# Mutating a minibinder against the putative aminoacrylate peracid reductase RutC

The target is the putative aminoacrylate peracid reductase RutC from Betaproteobacteria.

Target sequence: MTVSPIQRINPTAQWSDAVVHNGTAYFVEVPESGTDITSQSQAVFAQAERTLALAGSDKSRLLIATIYLKHMSDRATFNAAWQAWLPEGCAPARVCVSAEMASPDYLLEIAFTAATA

Starting binder sequence: VLVIEVIIQAETDEEIDYTMRRQARRQLRDGGTTEPVIVRARVPDGRRVTAAIDPAGRFAMRIQ

Co-folded model of the target and the binder:
């Protein structure tokens, strides 16, 4: 009996960019650019596509997304960007809630789970 | 000065630049520091990469 290996992509002492175990990738994106909900959403989506590729996945293989919004009033604008980004028929299970985040600059943060195998 | 070590999986200069900027910026914003951040990385081809970001957001990087 052996334990299934855990792959940690770009790890530091505080976090990894992604963690892969048993054919599933787990990662979190915070916006690295953008000053409003639209531009920060686009940044998060582009960042997620790069992280998915590093994990051997893509946005058609998302399983669940947990979306934290600083302001629930941004939900409609976020939803439009979200729907435009997703491939047809590939929407993951979804949570969308409000939260206070680690930086006051973040209007959103998304935790993703995706299938890699 | 906060010094962060990262083990980079990336091999192209573009991917290295992206990863170092991402780490430096997030450590400044999320890591609970008001000090300059230095990120040091090992890359698979043996090169060393060092990046720095100050609290004003000014970023610099060297690949050696």
């Amino acid at each position: 009996m052996t334990v299934s290996p855990i792959q940690r992509i770009n790890p530091t002492a505080q976090w990894s960019d992604a963690v892969v175990h048993n054919g599933t990738a787990y990662f979190v994106e915070v916006p690295e650019s953008g000053t409003d909900i639209t531009s920060q959403s686009q940044a998060v989506f582009a960042q997620a596509e790069r992280t998915l590729a590093l994990a051997g996945s893509d946005k058609s293989r998302l399983l669940i997304a947990t979306i934290y919004l600083k302001h629930m009033s941004d939900r409609a604008t976020f939803n439009a960007a979200w729907q435009a980004w997703l491939p047809e028929g590939c929407a993951p299970a979804r949570v969308c809630v409000s939260a206070e985040m680690a930086s006051p600059d973040y209007l959103l943060e998304i935790a993703f789970t995706a299938a890699t195998a | 000065v906060l010094v962060i070590e990262v083990i980079i999986q990336a091999e192209t200069d573009e991917e290295i630049d992206y990863t170092m900027r991402r780490q430096a910026r997030r450590q400044l914003r999320d890591g609970g520091t008001t000090e300059p951040v230095i990120v040091r990385a090992r890359v698979p081809d043996g090169r060393r990469v060092t990046a720095a970001i100050d609290p004003a957001g000014r970023f610099a990087m060297r690949i050696q």

All structures and effects here are computed rather than measured, by comparing predicted interfaces.

## Design 1: E5→R and R22→K

Together, E5→R and R22→K are predicted to leave binding about the same. Binder position 5, in the first strand, only grazes target P11 and T12 with either residue. R22, in the first helix, forms salt bridges with target D17, E29 and E32. Lysine keeps the bridge to E29 and adds a hydrogen bond to target T51.

Elsewhere, binder E14 gains a salt bridge to target R50, while binder D30 loses its contacts with target W15 and Y106. Gains and losses may cancel. The starting binder remains the reference.

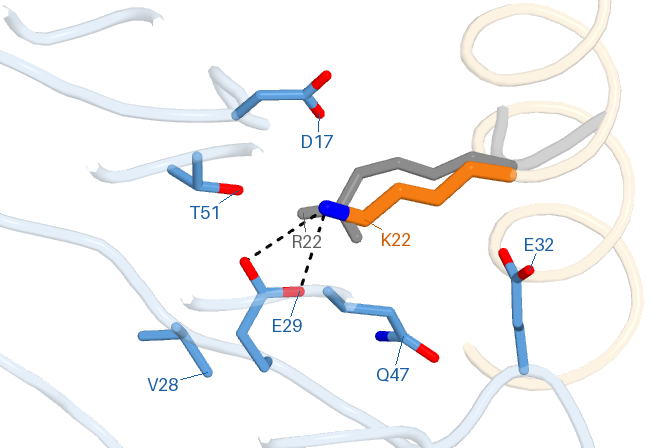
R22→K near target D17, E29, E32 and T51, with the old side chain in gray, the new one in orange and target residues in blue. In every panel, a dashed line is a polar contact in that particular model; the text follows the consensus of the predictions, so the two can differ.

## Design 2: R26→Y

R26→Y is predicted to weaken binding sharply. In the reference, this helix arginine lies against target W15 and V30. The tyrosine variant cannot be placed reliably, so its contacts are unknown. A rigid ring may fit poorly where a long, flexible, charged side chain sat.

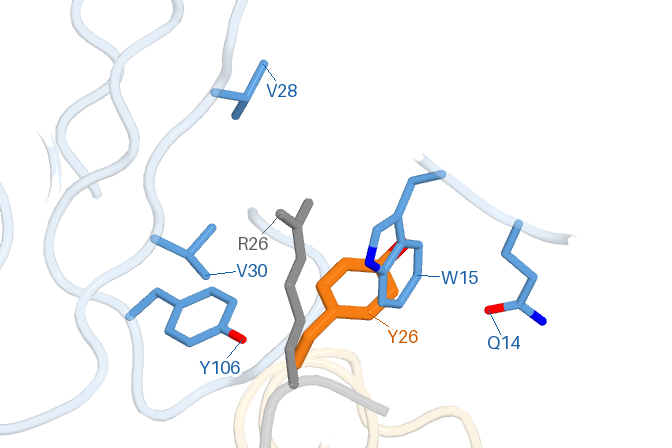
R26→Y, laid onto the earlier design's pose, near target W15 and V30.

## Design 3: Y18→T and R25→H

For Y18→T with R25→H, the predicted effect is negative. Both sit in the binder's first helix, where Y18 rests against target R50 and R25 against target E32. The variant's position is uncertain. Losing an aromatic face beside an arginine could matter, as could losing a positive charge beside a glutamate, but the two cannot be separated.

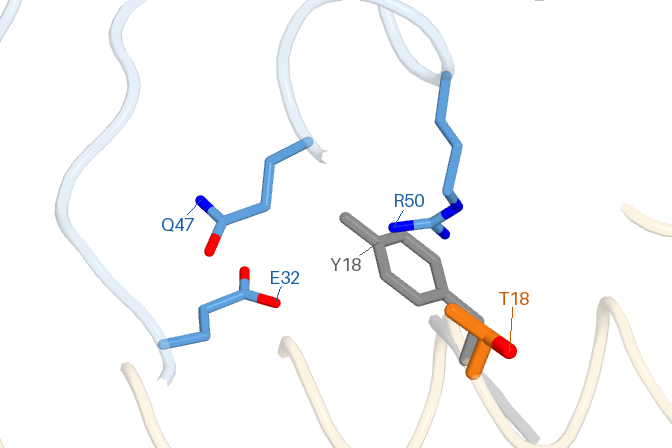
Y18→T near target E32, Q47 and R50.

## Design 4: Y18→F and R26→V

Combining Y18→F and R26→V is predicted to be very harmful, and no dependable binding mode emerges. Phenylalanine keeps the ring that meets target R50, dropping only the hydroxyl. Valine removes the charge and most of the length that reached target W15 and V30. Given design 2, position 26 is the likelier cause, though this pair cannot prove it.

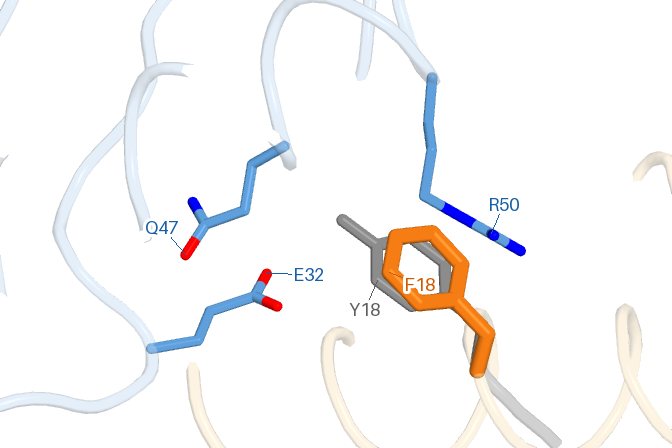
Y18→F, laid onto the earlier design's pose, near target E32, Q47 and R50.

## Design 5: T19→N

T19→N is predicted to be harmless. The helix threonine leans on target N10, and asparagine hydrogen-bonds to it instead. Binder Q23 gains contact with target T12 but loses its hydrogen bond to target D17, and binder R29 loses its salt bridge to target D105. With no net gain, the reference stays.

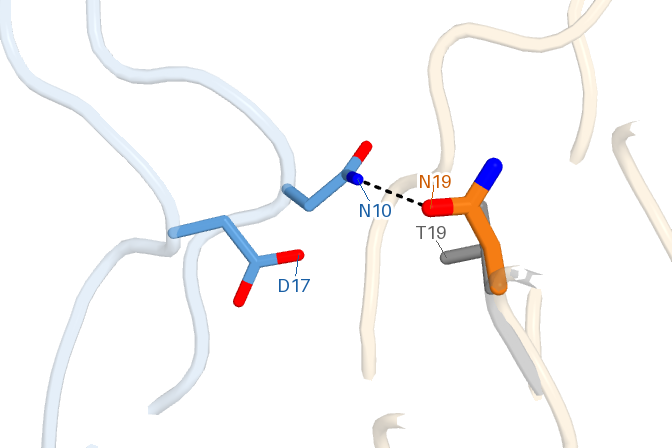
T19→N near target N10 and D17.

## Design 6: R22→L

R22→L is predicted to weaken binding greatly, leaving no well-defined complex. Leucine cannot replace arginine's salt bridges to target D17, E29 and E32. Since lysine was tolerated in design 1, this acidic cluster probably needs a positive partner.

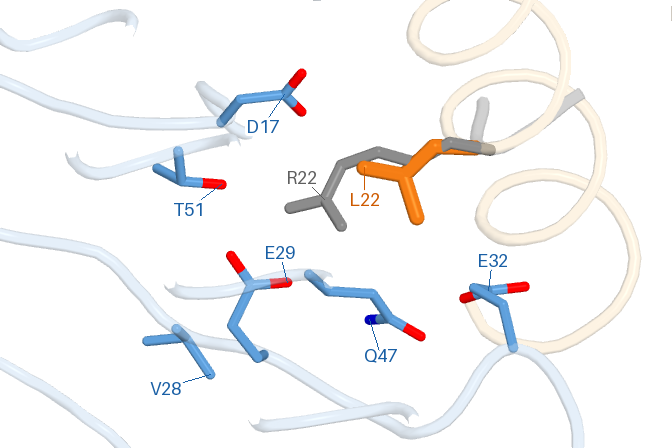
R22→L near target D17, E29 and E32.

## Design 7: E5→R and V6→S

The predicted effect of E5→R with V6→S is neutral. Position 5 again stays at the fringe. Binder V6, in the first strand, nestles against target N10 and T12, whereas serine hydrogen-bonds to the backbone of target P11. That polar contact may make up for the lost packing. Neither mutation is kept.

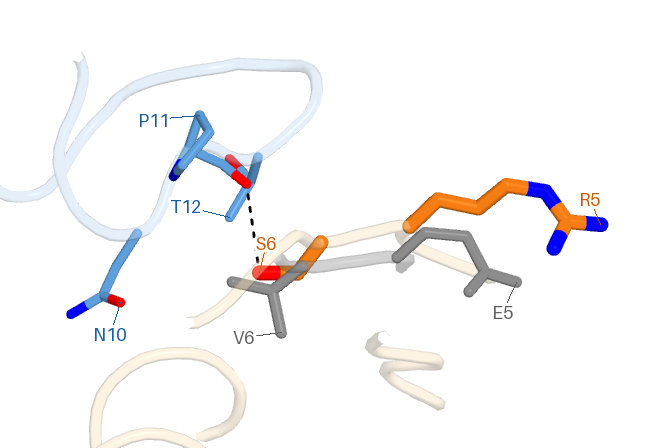
V6→S and E5→R near target N10, P11 and T12.

## Design 8: Y18→N and R22→K

Y18→N plus R22→K is predicted to be harmful, and the binder's placement becomes uncertain. Asparagine removes the ring lying against target R50, while lysine offers the target's acidic cluster fewer hydrogen-bond donors than arginine. R22→K was tolerated in design 1, so suspicion falls on Y18→N or on the combination.

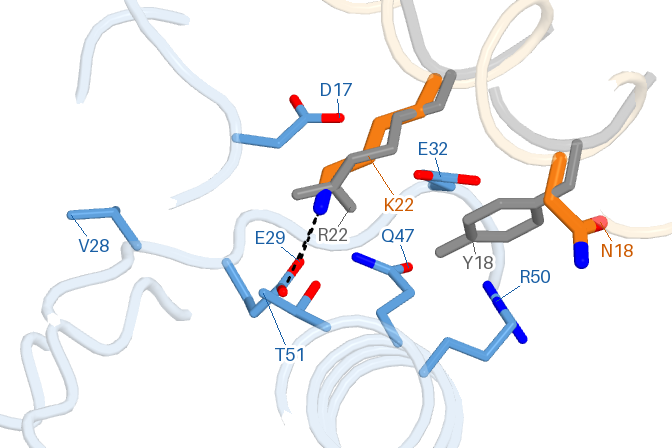
R22→K and Y18→N near target D17, E29, E32 and R50.

## Design 9: E14→A and T19→I

With E14→A and T19→I, predicted binding hardly changes. Binder E14, in the first helix, only brushes target R50, and alanine makes no consistent contact. Isoleucine sits against target N10 as threonine did, and binder Y18 gains a hydrogen bond to target E32. Position 19 appears permissive, and the starting binder is still the reference.

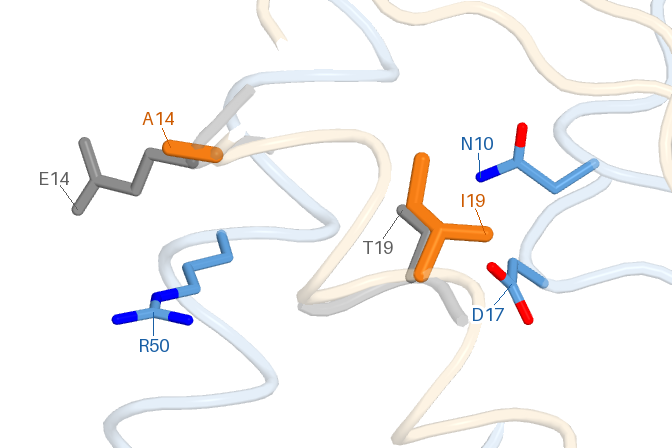
T19→I and E14→A near target N10, D17 and R50.

## Design 10: V6→L and Q9→T

V6→L with Q9→T is predicted to strengthen binding. Leucine meets target N10 and T12 as valine did, perhaps filling the space better. In the binder loop after the first strand, threonine preserves glutamine's backbone hydrogen bond to target N10.

Binder Y18 gains a hydrogen bond to target E32, and binder Q23 shifts from target D17 to T12, while binder R29 loses its bridge to target D105. Similar shifts occurred in neutral designs, so they do not readily explain the gain. Neither mutation can be credited alone, and both enter the new reference.

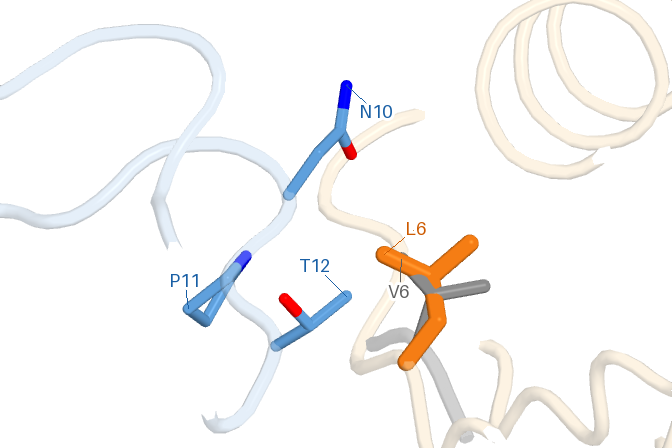
V6→L near target N10, P11 and T12.

## Design 11: R26→I

The predicted effect of R26→I is strongly negative, and the variant finds no reliable position on the target. Although target W15 and V30 are hydrophobic, neither an aromatic nor a branched aliphatic residue has replaced this arginine successfully. Its reach, its charge or its ability to lie along a tryptophan ring may be what counts.

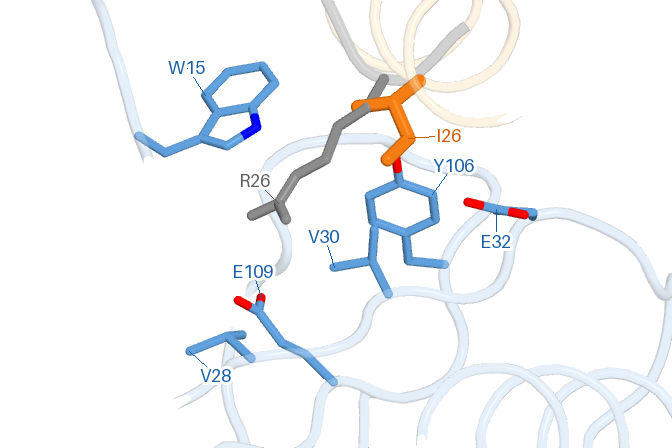
R26→I near target W15, V30, E32 and E109.

## Design 12: I8→L

I8→L is predicted to be helpful. This binder loop residue makes only glancing contact with target N10 before and after, so the contacts do not explain the gain. Leucine might suit the local backbone better. The mutation joins the reference.

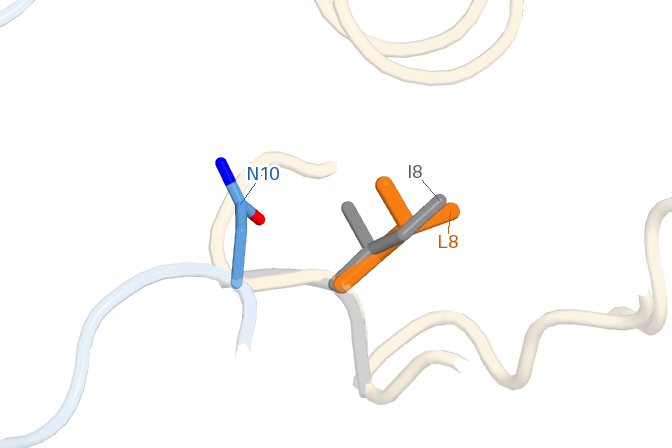
I8→L near target N10.

## Design 13: I7→Q and D30→E

Introducing I7→Q and D30→E is predicted to strengthen binding. At strand position 7, glutamine retains both the backbone-to-backbone hydrogen bond and the close contact with target P11. At helix position 30, glutamate gives up contact with target W15 but still touches target A102 and Y106 and hydrogen-bonds to Y106. Binder T9 also gains contact with target I9.

The longer acid may reach the tyrosine more comfortably, but neither mutation is isolated. Both are carried into the new reference.

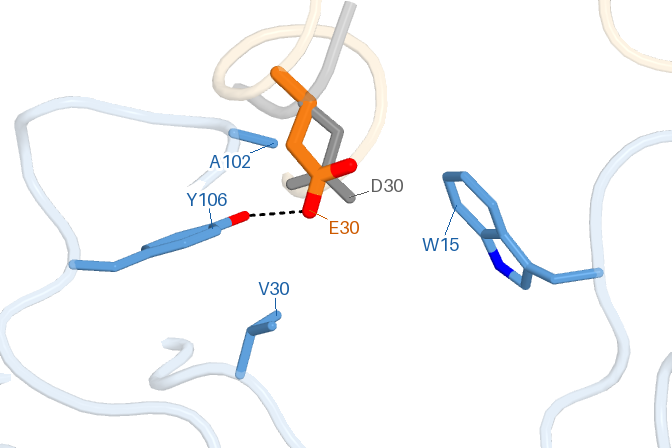
D30→E near target W15, A102 and Y106.

## Design 14: E30→L

E30→L is predicted to be very harmful. Leucine contacts target W15 instead of A102 and Y106, and the hydrogen bond to Y106 disappears. Binder Q23 and R26 no longer lie against target W15, and binder R29 loses its hydrogen bond to the target P31 backbone. A few new contacts form, evidently without compensating. Aspartate and glutamate can both accept a hydrogen bond from Y106, which may help seat this part of the helix.

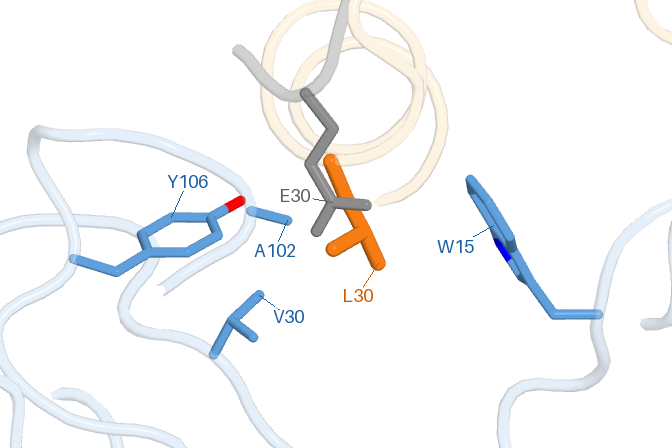
E30→L near target W15, A102 and Y106.

## Design 15: E5→M and R29→E

For E5→M together with R29→E, the predicted effect is large and negative. Position 5 remains peripheral. Binder R29, in the first helix, donates hydrogen bonds to the backbone of target P31 and E32. Glutamate loses these, and although it hydrogen-bonds to target S103 and touches Y106, it brings a negative charge close to target D105. The charge reversal is the more plausible cause, though it is not tested alone.

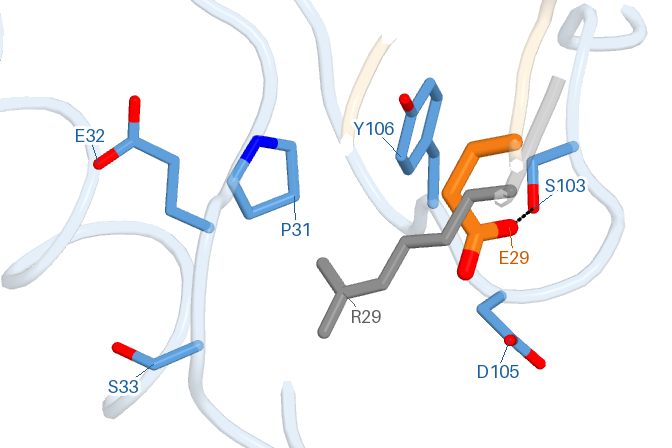
R29→E near target P31, E32, S103, D105 and Y106.

## Design 16: Q7→K

Q7→K is predicted to make little difference. Lysine keeps the same contact and backbone hydrogen bond with target P11. That bond persists with isoleucine, glutamine and lysine, suggesting that the main chain does most of the work. The reference keeps Q7.

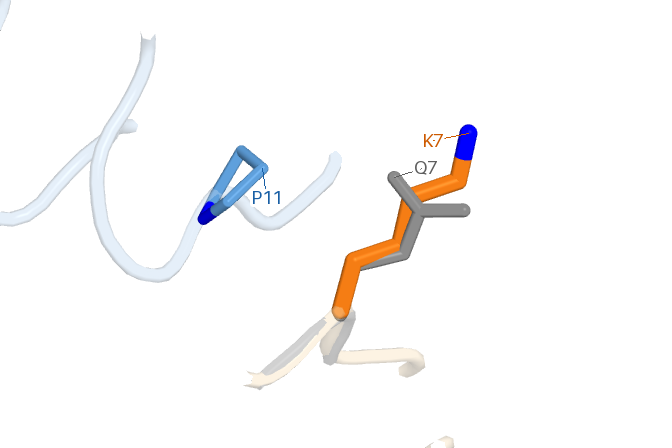
Q7→K near target P11.

## The final binder

Design 13 is the best overall, carrying V6→L, I7→Q, I8→L, Q9→T and D30→E. Its modelled interface is confident, and it is predicted to bind much better than the starting binder.

Final binder sequence: VLVIELQLTAETDEEIDYTMRRQARRQLREGGTTEPVIVRARVPDGRRVTAAIDPAGRFAMRIQ

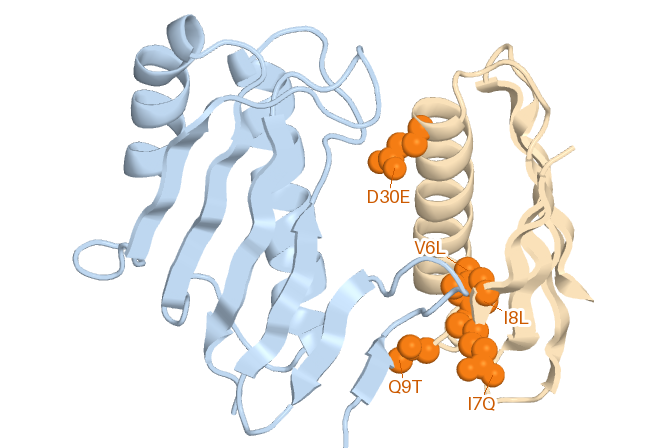
The final complex, with the target in pale blue, the binder in pale orange and side chains that differ from the start as orange spheres.

## What this target wants

The predictions favor a helix presenting long, charged side chains. Binder position 22 needs a positive charge for target D17, E29 and E32, and position 26 favors arginine against target W15 and V30. Position 30 favors an acid that hydrogen-bonds to target Y106. On evidence from paired mutations only, arginine is favored at 29, facing the target's P31–E32 backbone, and tyrosine at 18, beside target R50.

The first strand and its loop follow target I9 to T12, with backbone hydrogen bonds from binder positions 7 and 9. Leucine is favored at 8, as is L6 together with T9. Binder positions 5, 7, 14 and 19 appear tolerant of the changes tried.

The predictions argue against hydrophobic replacements at binder positions 22, 26 and 30, and probably against an acid at 29 or a small polar residue at 18.